Designing a minibinder against a Catellatospora tetracyclin repressor-like protein

The target is a tetracyclin repressor-like C-terminal domain-containing protein from Catellatospora, and the sequence used here may be just one domain of it.

Target sequence: MAPNERAAWHGYLLVIEGVAPVVRQARGRGEATAEFAALHAHLDRHAVAWGLDGLRLLGVATRAHVMHRRGDHETAFTLLQALARRLFAMSSPTAAGRRGDSWR

The binder is a minibinder of 94 residues.

Starting design: DEDEDEDEEEEEEEEEEDEVWIEVDDRGEIKRLANSLVSAFRKLIKAASEKGDPPKLREVIREFLELLAEFAEELPKEDLRELEEIVEEAVRRR

In silico complex, binder last:
């Protein structure tokens, strides 16, 4: 697995195993702060290598974090699902080759 | 031992390896995220400018403007102003 694909896989796991479960069960604001911090650090580390996708990933992750802090956990979870789908596709380019930038 | 001395010389932080997150509250975390976006944007703009790739430059700017619109309600004005200046300079070259 190429380094950028491996990094995308790791990001995917941070979302589905780290952030998303906490946000799904969240009752208060800020419960997933540490999980979001780990995700953001990972995305920031690899954003330049991913190019435009990296900028988009950071943007979606930040939106999800903001929605979680505002208490809109449903929107946050939806954004995290979109983020996970993109990261998964980036970890396996063959499966995602036709739809490179269609994710919102 | 008033570790931060109310001045601004906060280098006391390096004495503990895991205290980094204690100073990061809600506002500090969002600002850090905004700075990450600005940093990524600047690097992508620089790369596109060095290669003389106007379509790529335009694409990065368009994406960033869209992200800014999403955050206009949440980001501090100082961060937005910095981002706007970068974008404005790039647009002027179009």
């Amino acid at each position: 697995m190429a380094p950028n694909e491996r990094a995308a896989w790791h990001g995917y796991l941070l979302v589905i195993e780290g952030v998303a479960p906490v946000v799904r069960q969240a009752r208060g604001r800020g419960e997933a702060t540490a999980e979001f911090a780990a995700l953001h650090a990972h995305l920031d580390r690899h954003a330049v290598a991913w190019g435009l996708d990296g900028l988009r990933l950071l943007g979606v992750a930040t939106r999800a974090h903001v929605m979680h802090r505002r208490g809109d956990h449903e929107t946050a979870f939806t954004l995290l699902q979109a983020l996970a789908r993109r990261l998964f596709a980036m970890s396996s380019p063959t499966a995602a080759g036709r739809r490179g930038d269609s994710w919102r | 031992d008033e570790d931060e001395d109310e001045d601004e010389e906060e280098e006391e932080e390096e004495e503990e390896e895991d205290e980094v997150w204690i100073e990061v509250d809600d506002r500090g975390e969002i600002k850090r995220l905004a700075n990450s976006l600005v940093s990524a944007f600047r690097k992508l703009i620089k790369a596109a400018s060095e290669k003389g790739d106007p379509p790529k430059l335009r694409e990065v700017i368009r994406e960033f403007l869209e992200l800014l619109a999403e955050f206009a309600e949440e980001l501090p004005k100082e961060d937005l102003r910095e981002l706007e200046e970068i974008v404005e300079e790039a647009v002027r070259r179009r």

The site on the target is mostly helical. It includes a hydrophobic stretch (A47, V48, L52, L55, L58), polar residues (T33, H40, D44, T62, H65) and several arginines (R56, R63, R69, R70). The binder meets it mainly with its second and third helices. All structures and changes in binding described here are computed by a model, and none is measured. Every edit is to the binder, and each variant is made from and compared with the best design so far.

1. What does I22R+L33Q+E70D do to the starting design? Result: it is predicted to be beneficial and becomes the best design so far. Binder L33 lay against target H40, T62 and H65. Q33 still packs on the first two and hydrogen bonds to H65, so an amide plausibly suits this polar pocket. Binder D70 preserves the salt bridge to target R63, while R22 only grazes target R29. Binder D26 also gains a hydrogen bond to target T33. No single edit can be given the credit.

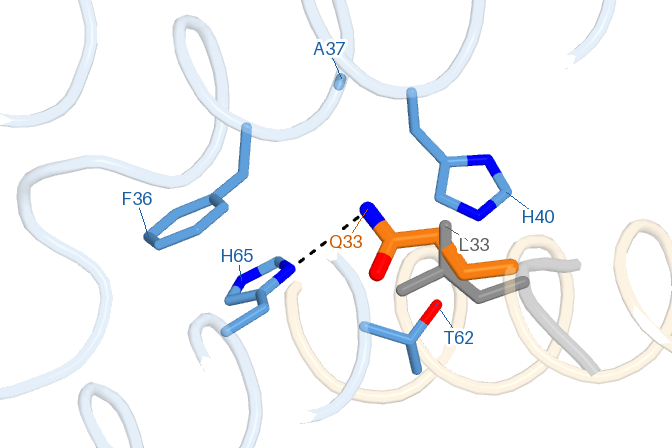
L33Q beside target H40, T62 and H65, with the old side chain in gray, the new one in orange and the target's residues in blue. Dashes in these pictures mark polar contacts in a single prediction; the text counts only contacts that most of the models share.

2. How does V24S+E66W+F71E fare? Result: it is predicted to be harmful and is dropped. Binder positions 24 and 66 have no steady contact before or after. Binder F71, however, rested on target G59, T62 and R63, and E71 loses that footing. Binder E63 and L67 also leave target L55. Replacing an aromatic ring with a carboxylate is the likeliest cause.

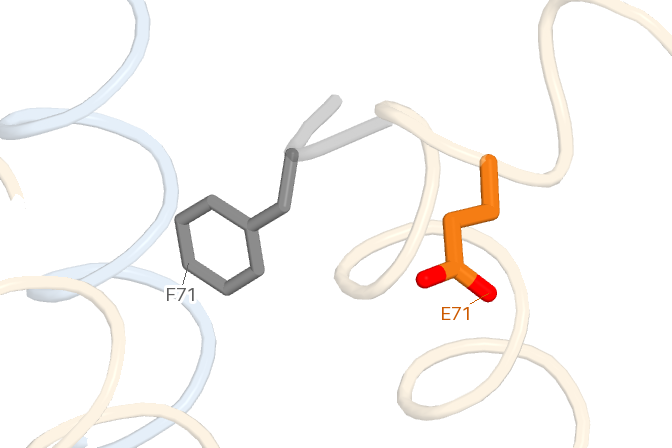
F71E, with the old binder laid onto the new pose and no target residue near enough to draw.

3. What follows from D5A+L37A+D70K? Result: the variant is predicted to be deleterious and is discarded. The model cannot place it reliably, so only the old contacts offer clues. Binder D5 had no steady partner, L37 packed on target L58 and G59, and D70 paired with target R63. Alanine may leave a gap, and lysine would put a positive charge beside an arginine.

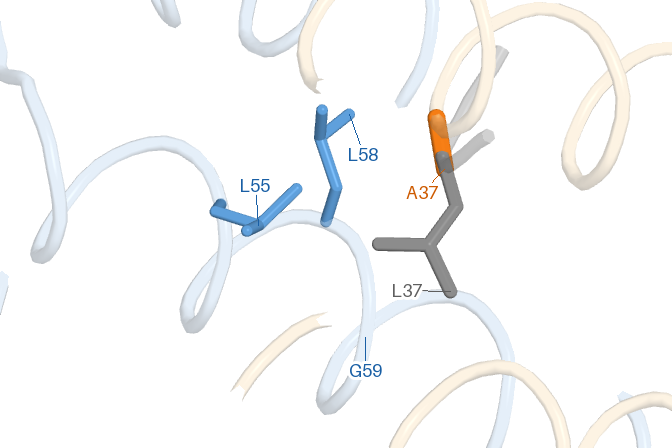
L37A with target L55, L58 and G59.

4. What is the effect of A40V+V60L? Result: the pair is predicted to stabilize the complex and is carried forward. Binder A40 only brushed target A47, L55 and L58, whereas V40 packs on A47 and L58, apparently filling spare hydrophobic space. Binder F41 now reaches target L55 too. Binder L60 only skims target L52 and L55, where V60 had packed on L52, so the contacts point more to position 40.

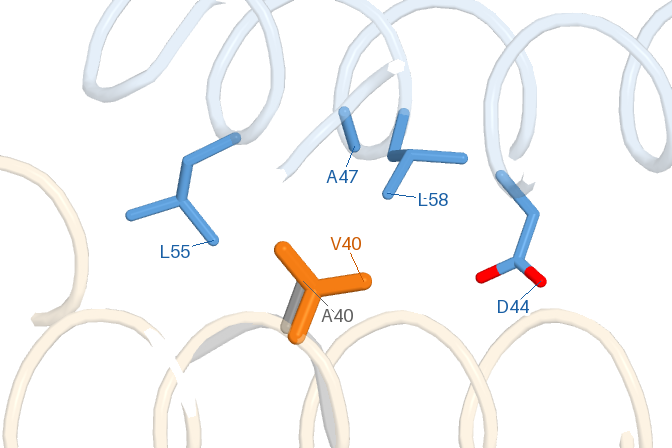
A40V with target D44, A47, L55 and L58.

5. Where does D26V+Q33L+S36Y lead? Result: it is predicted to diminish binding sharply and is not kept. No trustworthy pose emerges. Binder D26 had hydrogen bonded to target T33 and H65 and formed a salt bridge with R69. Binder Q33 had bonded to target H65, and S36 to target D44. Valine and leucine cannot make such side-chain bonds, and tyrosine is probably too bulky to stand in for serine.

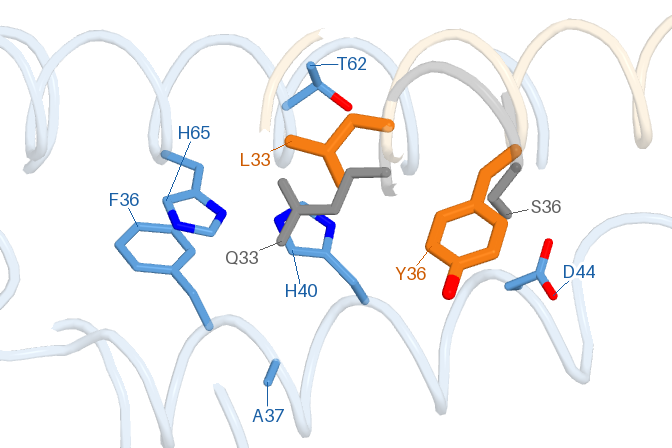
Q33L and S36Y with target H40, D44, T62 and H65.

6. What about R27Q+F41V+E59W? Result: it is predicted to be very harmful and is set aside. Binder Q27 stays against target R69 without the old repulsion between arginines. Binder V41 still touches target L55, and W59 adds target R56 to the L52 contact that E59 had. These contacts do not explain the drop, though valine offers much less packing surface than phenylalanine.

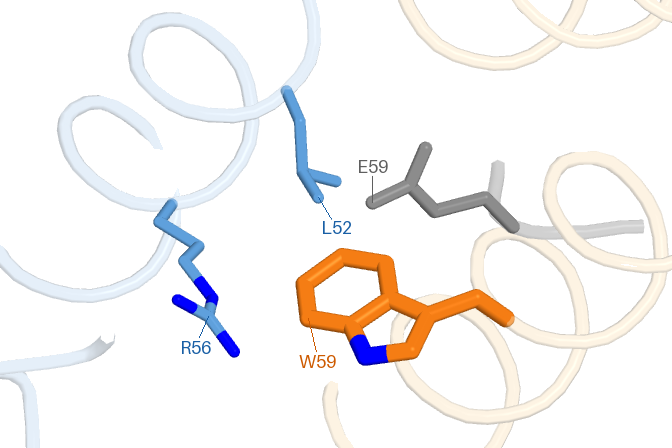
E59W with target L52 and R56.

7. How does R27Q+E78A+D79Q compare? Result: it is predicted to be neutral, and the best design so far stands. Binder positions 78 and 79 make no steady contact in either design. Q27 again lies against target R69, so merely removing the like charge seems to gain little. This also shifts suspicion in variant 6 toward F41V or E59W.

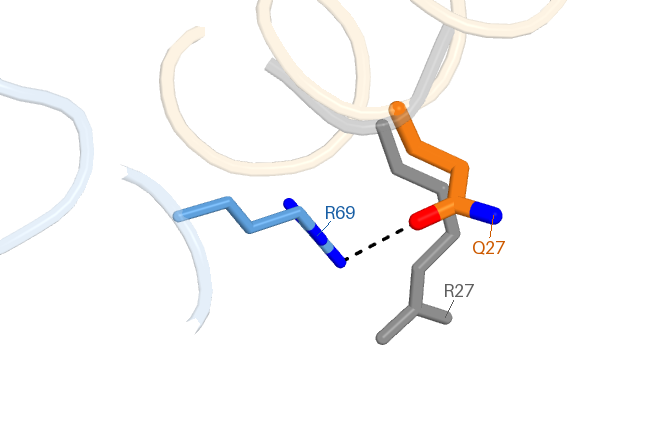
R27Q with target R69.

8. What happens with S36N+L44N? Result: the pair is predicted to destabilize the complex greatly and is dropped. Binder S36 hydrogen bonded to target D44, but N36 only rests against it. Binder L44 covered target V48 and G51, while N44 retains just G51, and binder F41 loses target L55. Both the lost bond and the polar amide on a hydrophobic surface could contribute.

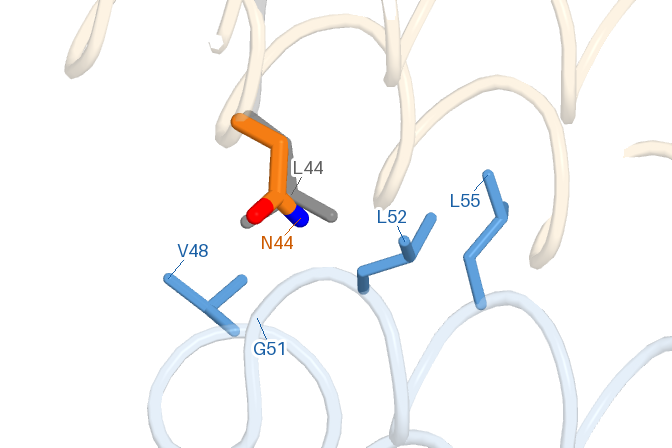
L44N with target V48, G51, L52 and L55.

9. What does K31A+A34V+L37T bring? Result: it is predicted to be helpful, and all its edits are retained. Binder positions 31 and 34 have no steady target contact. L37 had touched target L55, L58 and G59, and the smaller T37 keeps only L58. Meanwhile binder Q33 gains a hydrogen bond to target T62, and E74 a salt bridge to target R69. The helices may settle slightly differently, but the responsible edit is unknown.

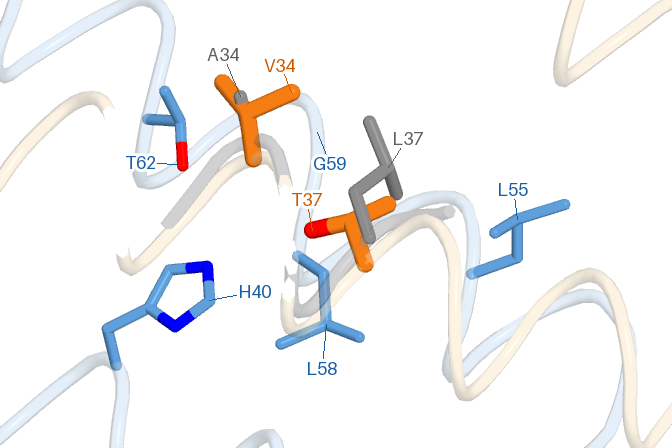
L37T and A34V with target H40, L55, L58, G59 and T62.

10. How does V40A+E74D turn out? Result: it is predicted to be strongly deleterious and is discarded. Binder A40 makes only glancing contact where V40 packed on target A47 and L58. Binder E74 had reached target V66, R69 and R70, but D74, with the same charge on a shorter arm, holds none of them. Binder L67 also loses target L55 and G59. Both positions appear to need their reach.

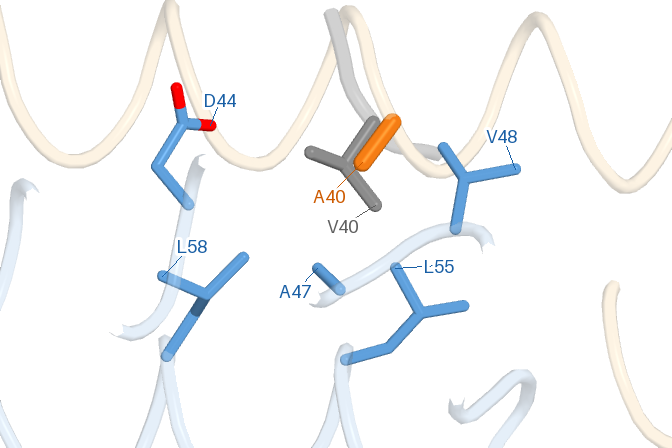
V40A with target A47, V48, L55 and L58.

11. What comes of E29H+Q33L+D70E? Result: a large loss of binding is predicted, and the variant is not kept. Binder L33 occupies the same pocket as Q33 but cannot hydrogen bond to target T62 or H65. Binder E70 touches target R63 without the salt bridge of D70, and H29 loses the contact E29 had with target A37. The missing polar bonds are the likely cost, which agrees with variant 1.

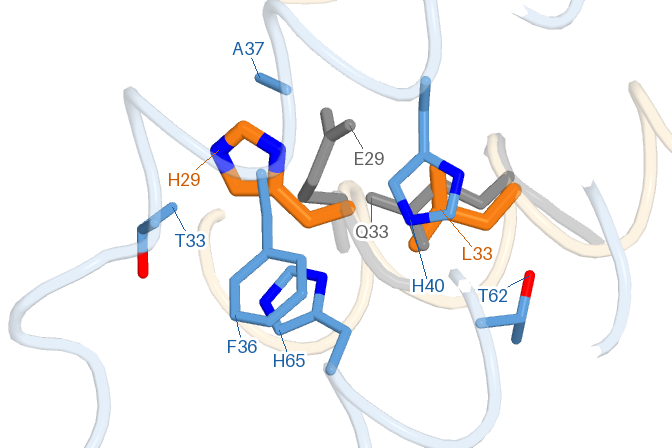
Q33L and E29H with target T33, A37, H40, T62 and H65.

12. What does E23Q+R27L do? Result: it is predicted to boost binding and becomes the best design so far. Binder E23 had no steady partner, whereas Q23 makes a backbone hydrogen bond with target R69. Binder L27 packs on that arginine, where R27 had brought a like charge close. Leucine plausibly suits the hydrocarbon part of the arginine side chain.

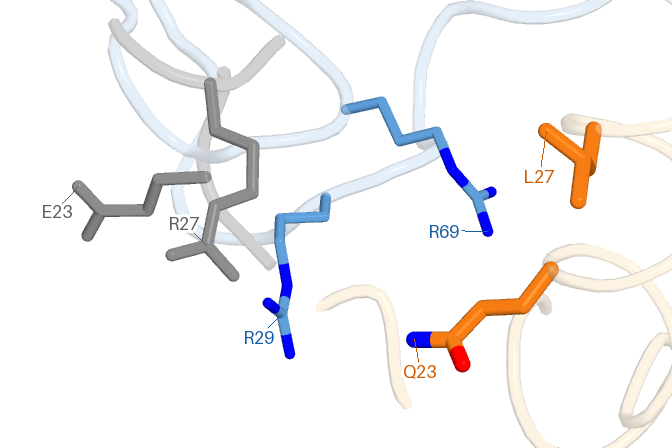
E23Q and R27L with target R29 and R69, the old binder laid onto the new pose.

13. And Q23E+E74M? Result: the pair is predicted to be harmless but no gain, so it is not adopted. Binder E23 loses the backbone bond to target R69, hinting that L27 mattered more in variant 12. Binder M74 gives up the salt bridge that E74 now makes with target R63, but keeps the packing on R63 and M67 and the backbone bond with R70, and adds V66. Length may therefore matter more than charge here.

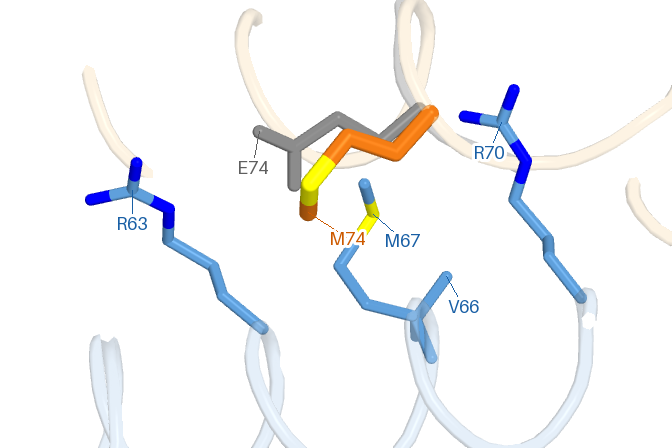
E74M with target R63, V66, M67 and R70.

14. What is the outcome of L27Q+I30A? Result: it is predicted to diminish binding severely and is dropped. Binder L27 packed on target R69, and I30 on target H65 and V66. Their replacements only graze R69. Binder Q33 also loses its bond to target T62, suggesting that this hydrophobic packing supports the nearby polar contacts.

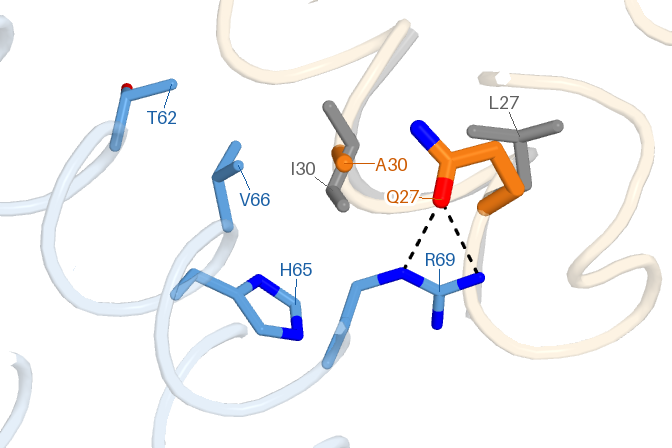
I30A and L27Q with target T62, H65, V66 and R69.

15. How does D26L+D79W perform? Result: it is predicted to be deleterious and is set aside. Binder D26 hydrogen bonded to target T33 and H65, and both D26 and D79 formed salt bridges with target R69. Neither hydrophobic replacement finds a steady contact. Since changing D79 was tolerated in variant 7, before it had that bridge, D26 may be the greater loss, though this is uncertain.

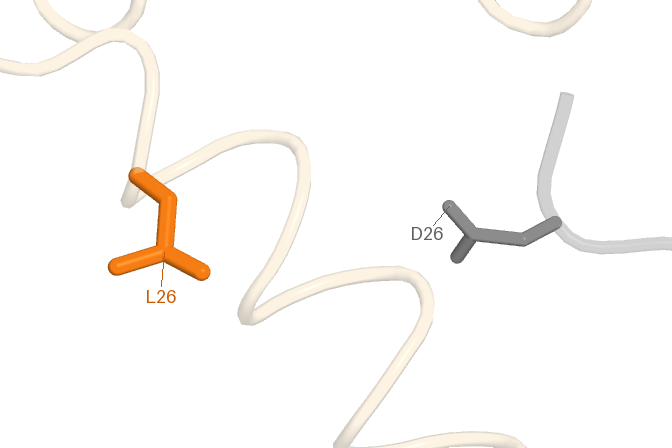
D26L, with the old binder laid onto the new pose and no target residue within drawing range.

16. What results from E9Q+F64S+D70R? Result: it is predicted to destabilize the complex markedly and is discarded. Binder position 9 has no steady contact either way. S64 scarcely reaches target L55, on which F64 packed. Binder R70 places a positive charge next to target R63, where D70 had a salt bridge. Lost packing and repulsion probably both count.

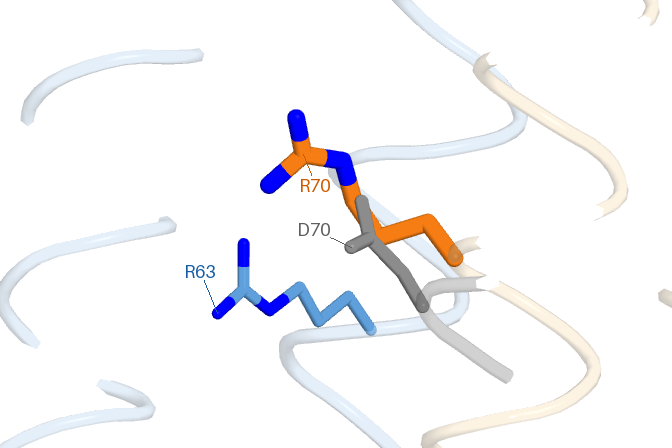
D70R with target R63.

17. What does E29H+K43S change? Result: it is predicted to be neutral and is not adopted. Binder H29 keeps the packing on target T33 and A37 but loses H65, and S43 only brushes target V48, where K43 packed. Binder Q33 also loses its bond to target T62, evidently at little net cost. This makes Q33L and D70E the stronger suspects in variant 11.

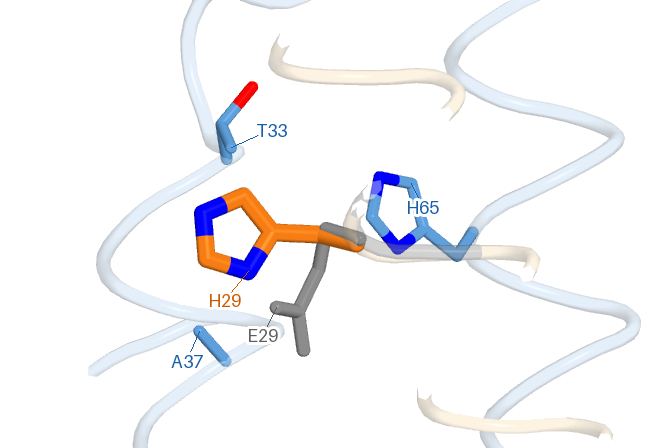
E29H with target T33, A37 and H65.

The best design overall is variant 12, which carries I22R+E23Q+R27L+K31A+L33Q+A34V+L37T+A40V+V60L+E70D. It is predicted to bind far better than the starting design, and its interface is modelled with confidence.

Final design: DEDEDEDEEEEEEEEEEDEVWRQVDDLGEIARQVNSTVSVFRKLIKAASEKGDPPKLRELIREFLELLADFAEELPKEDLRELEEIVEEAVRRR

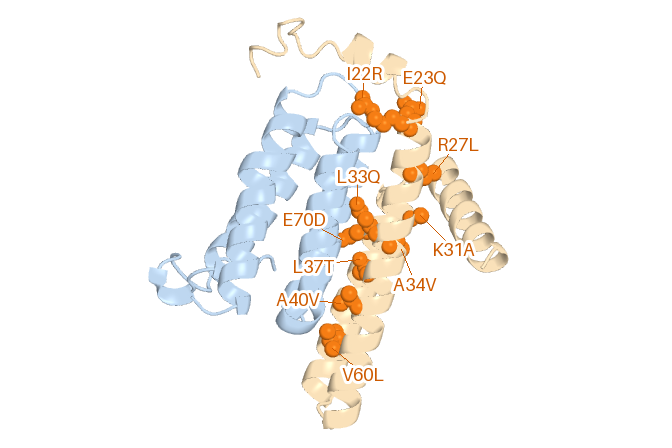
The whole final complex, with the target in pale blue, the binder in pale orange and the side chains that differ from the start as orange spheres.

What does this target want from a binder? On its hydrophobic stretch, the predictions favor well-fitting nonpolar side chains: binder V40 against target A47 and L58, L44 against V48, and F41, F64 and L67 against L55. Further along, they favor binder F71 on target T62, I30 on H65 and V66, and L27 on R69.

At the polar positions, the predictions favor precise partners: binder D26 for target T33, H65 and R69, Q33 for T62 and H65, S36 for D44, and D70 for R63. Binder position 74 seems to need a long side chain, either glutamate or methionine, while positions 23, 29 and 43 look more tolerant.

The predictions argue against positive charges facing the target's arginines, hydrophobic replacements at binder positions 26 and 33, and small or polar residues at 30, 44, 64 and 71. Every variant combines edits, so these preferences for individual positions remain inferences.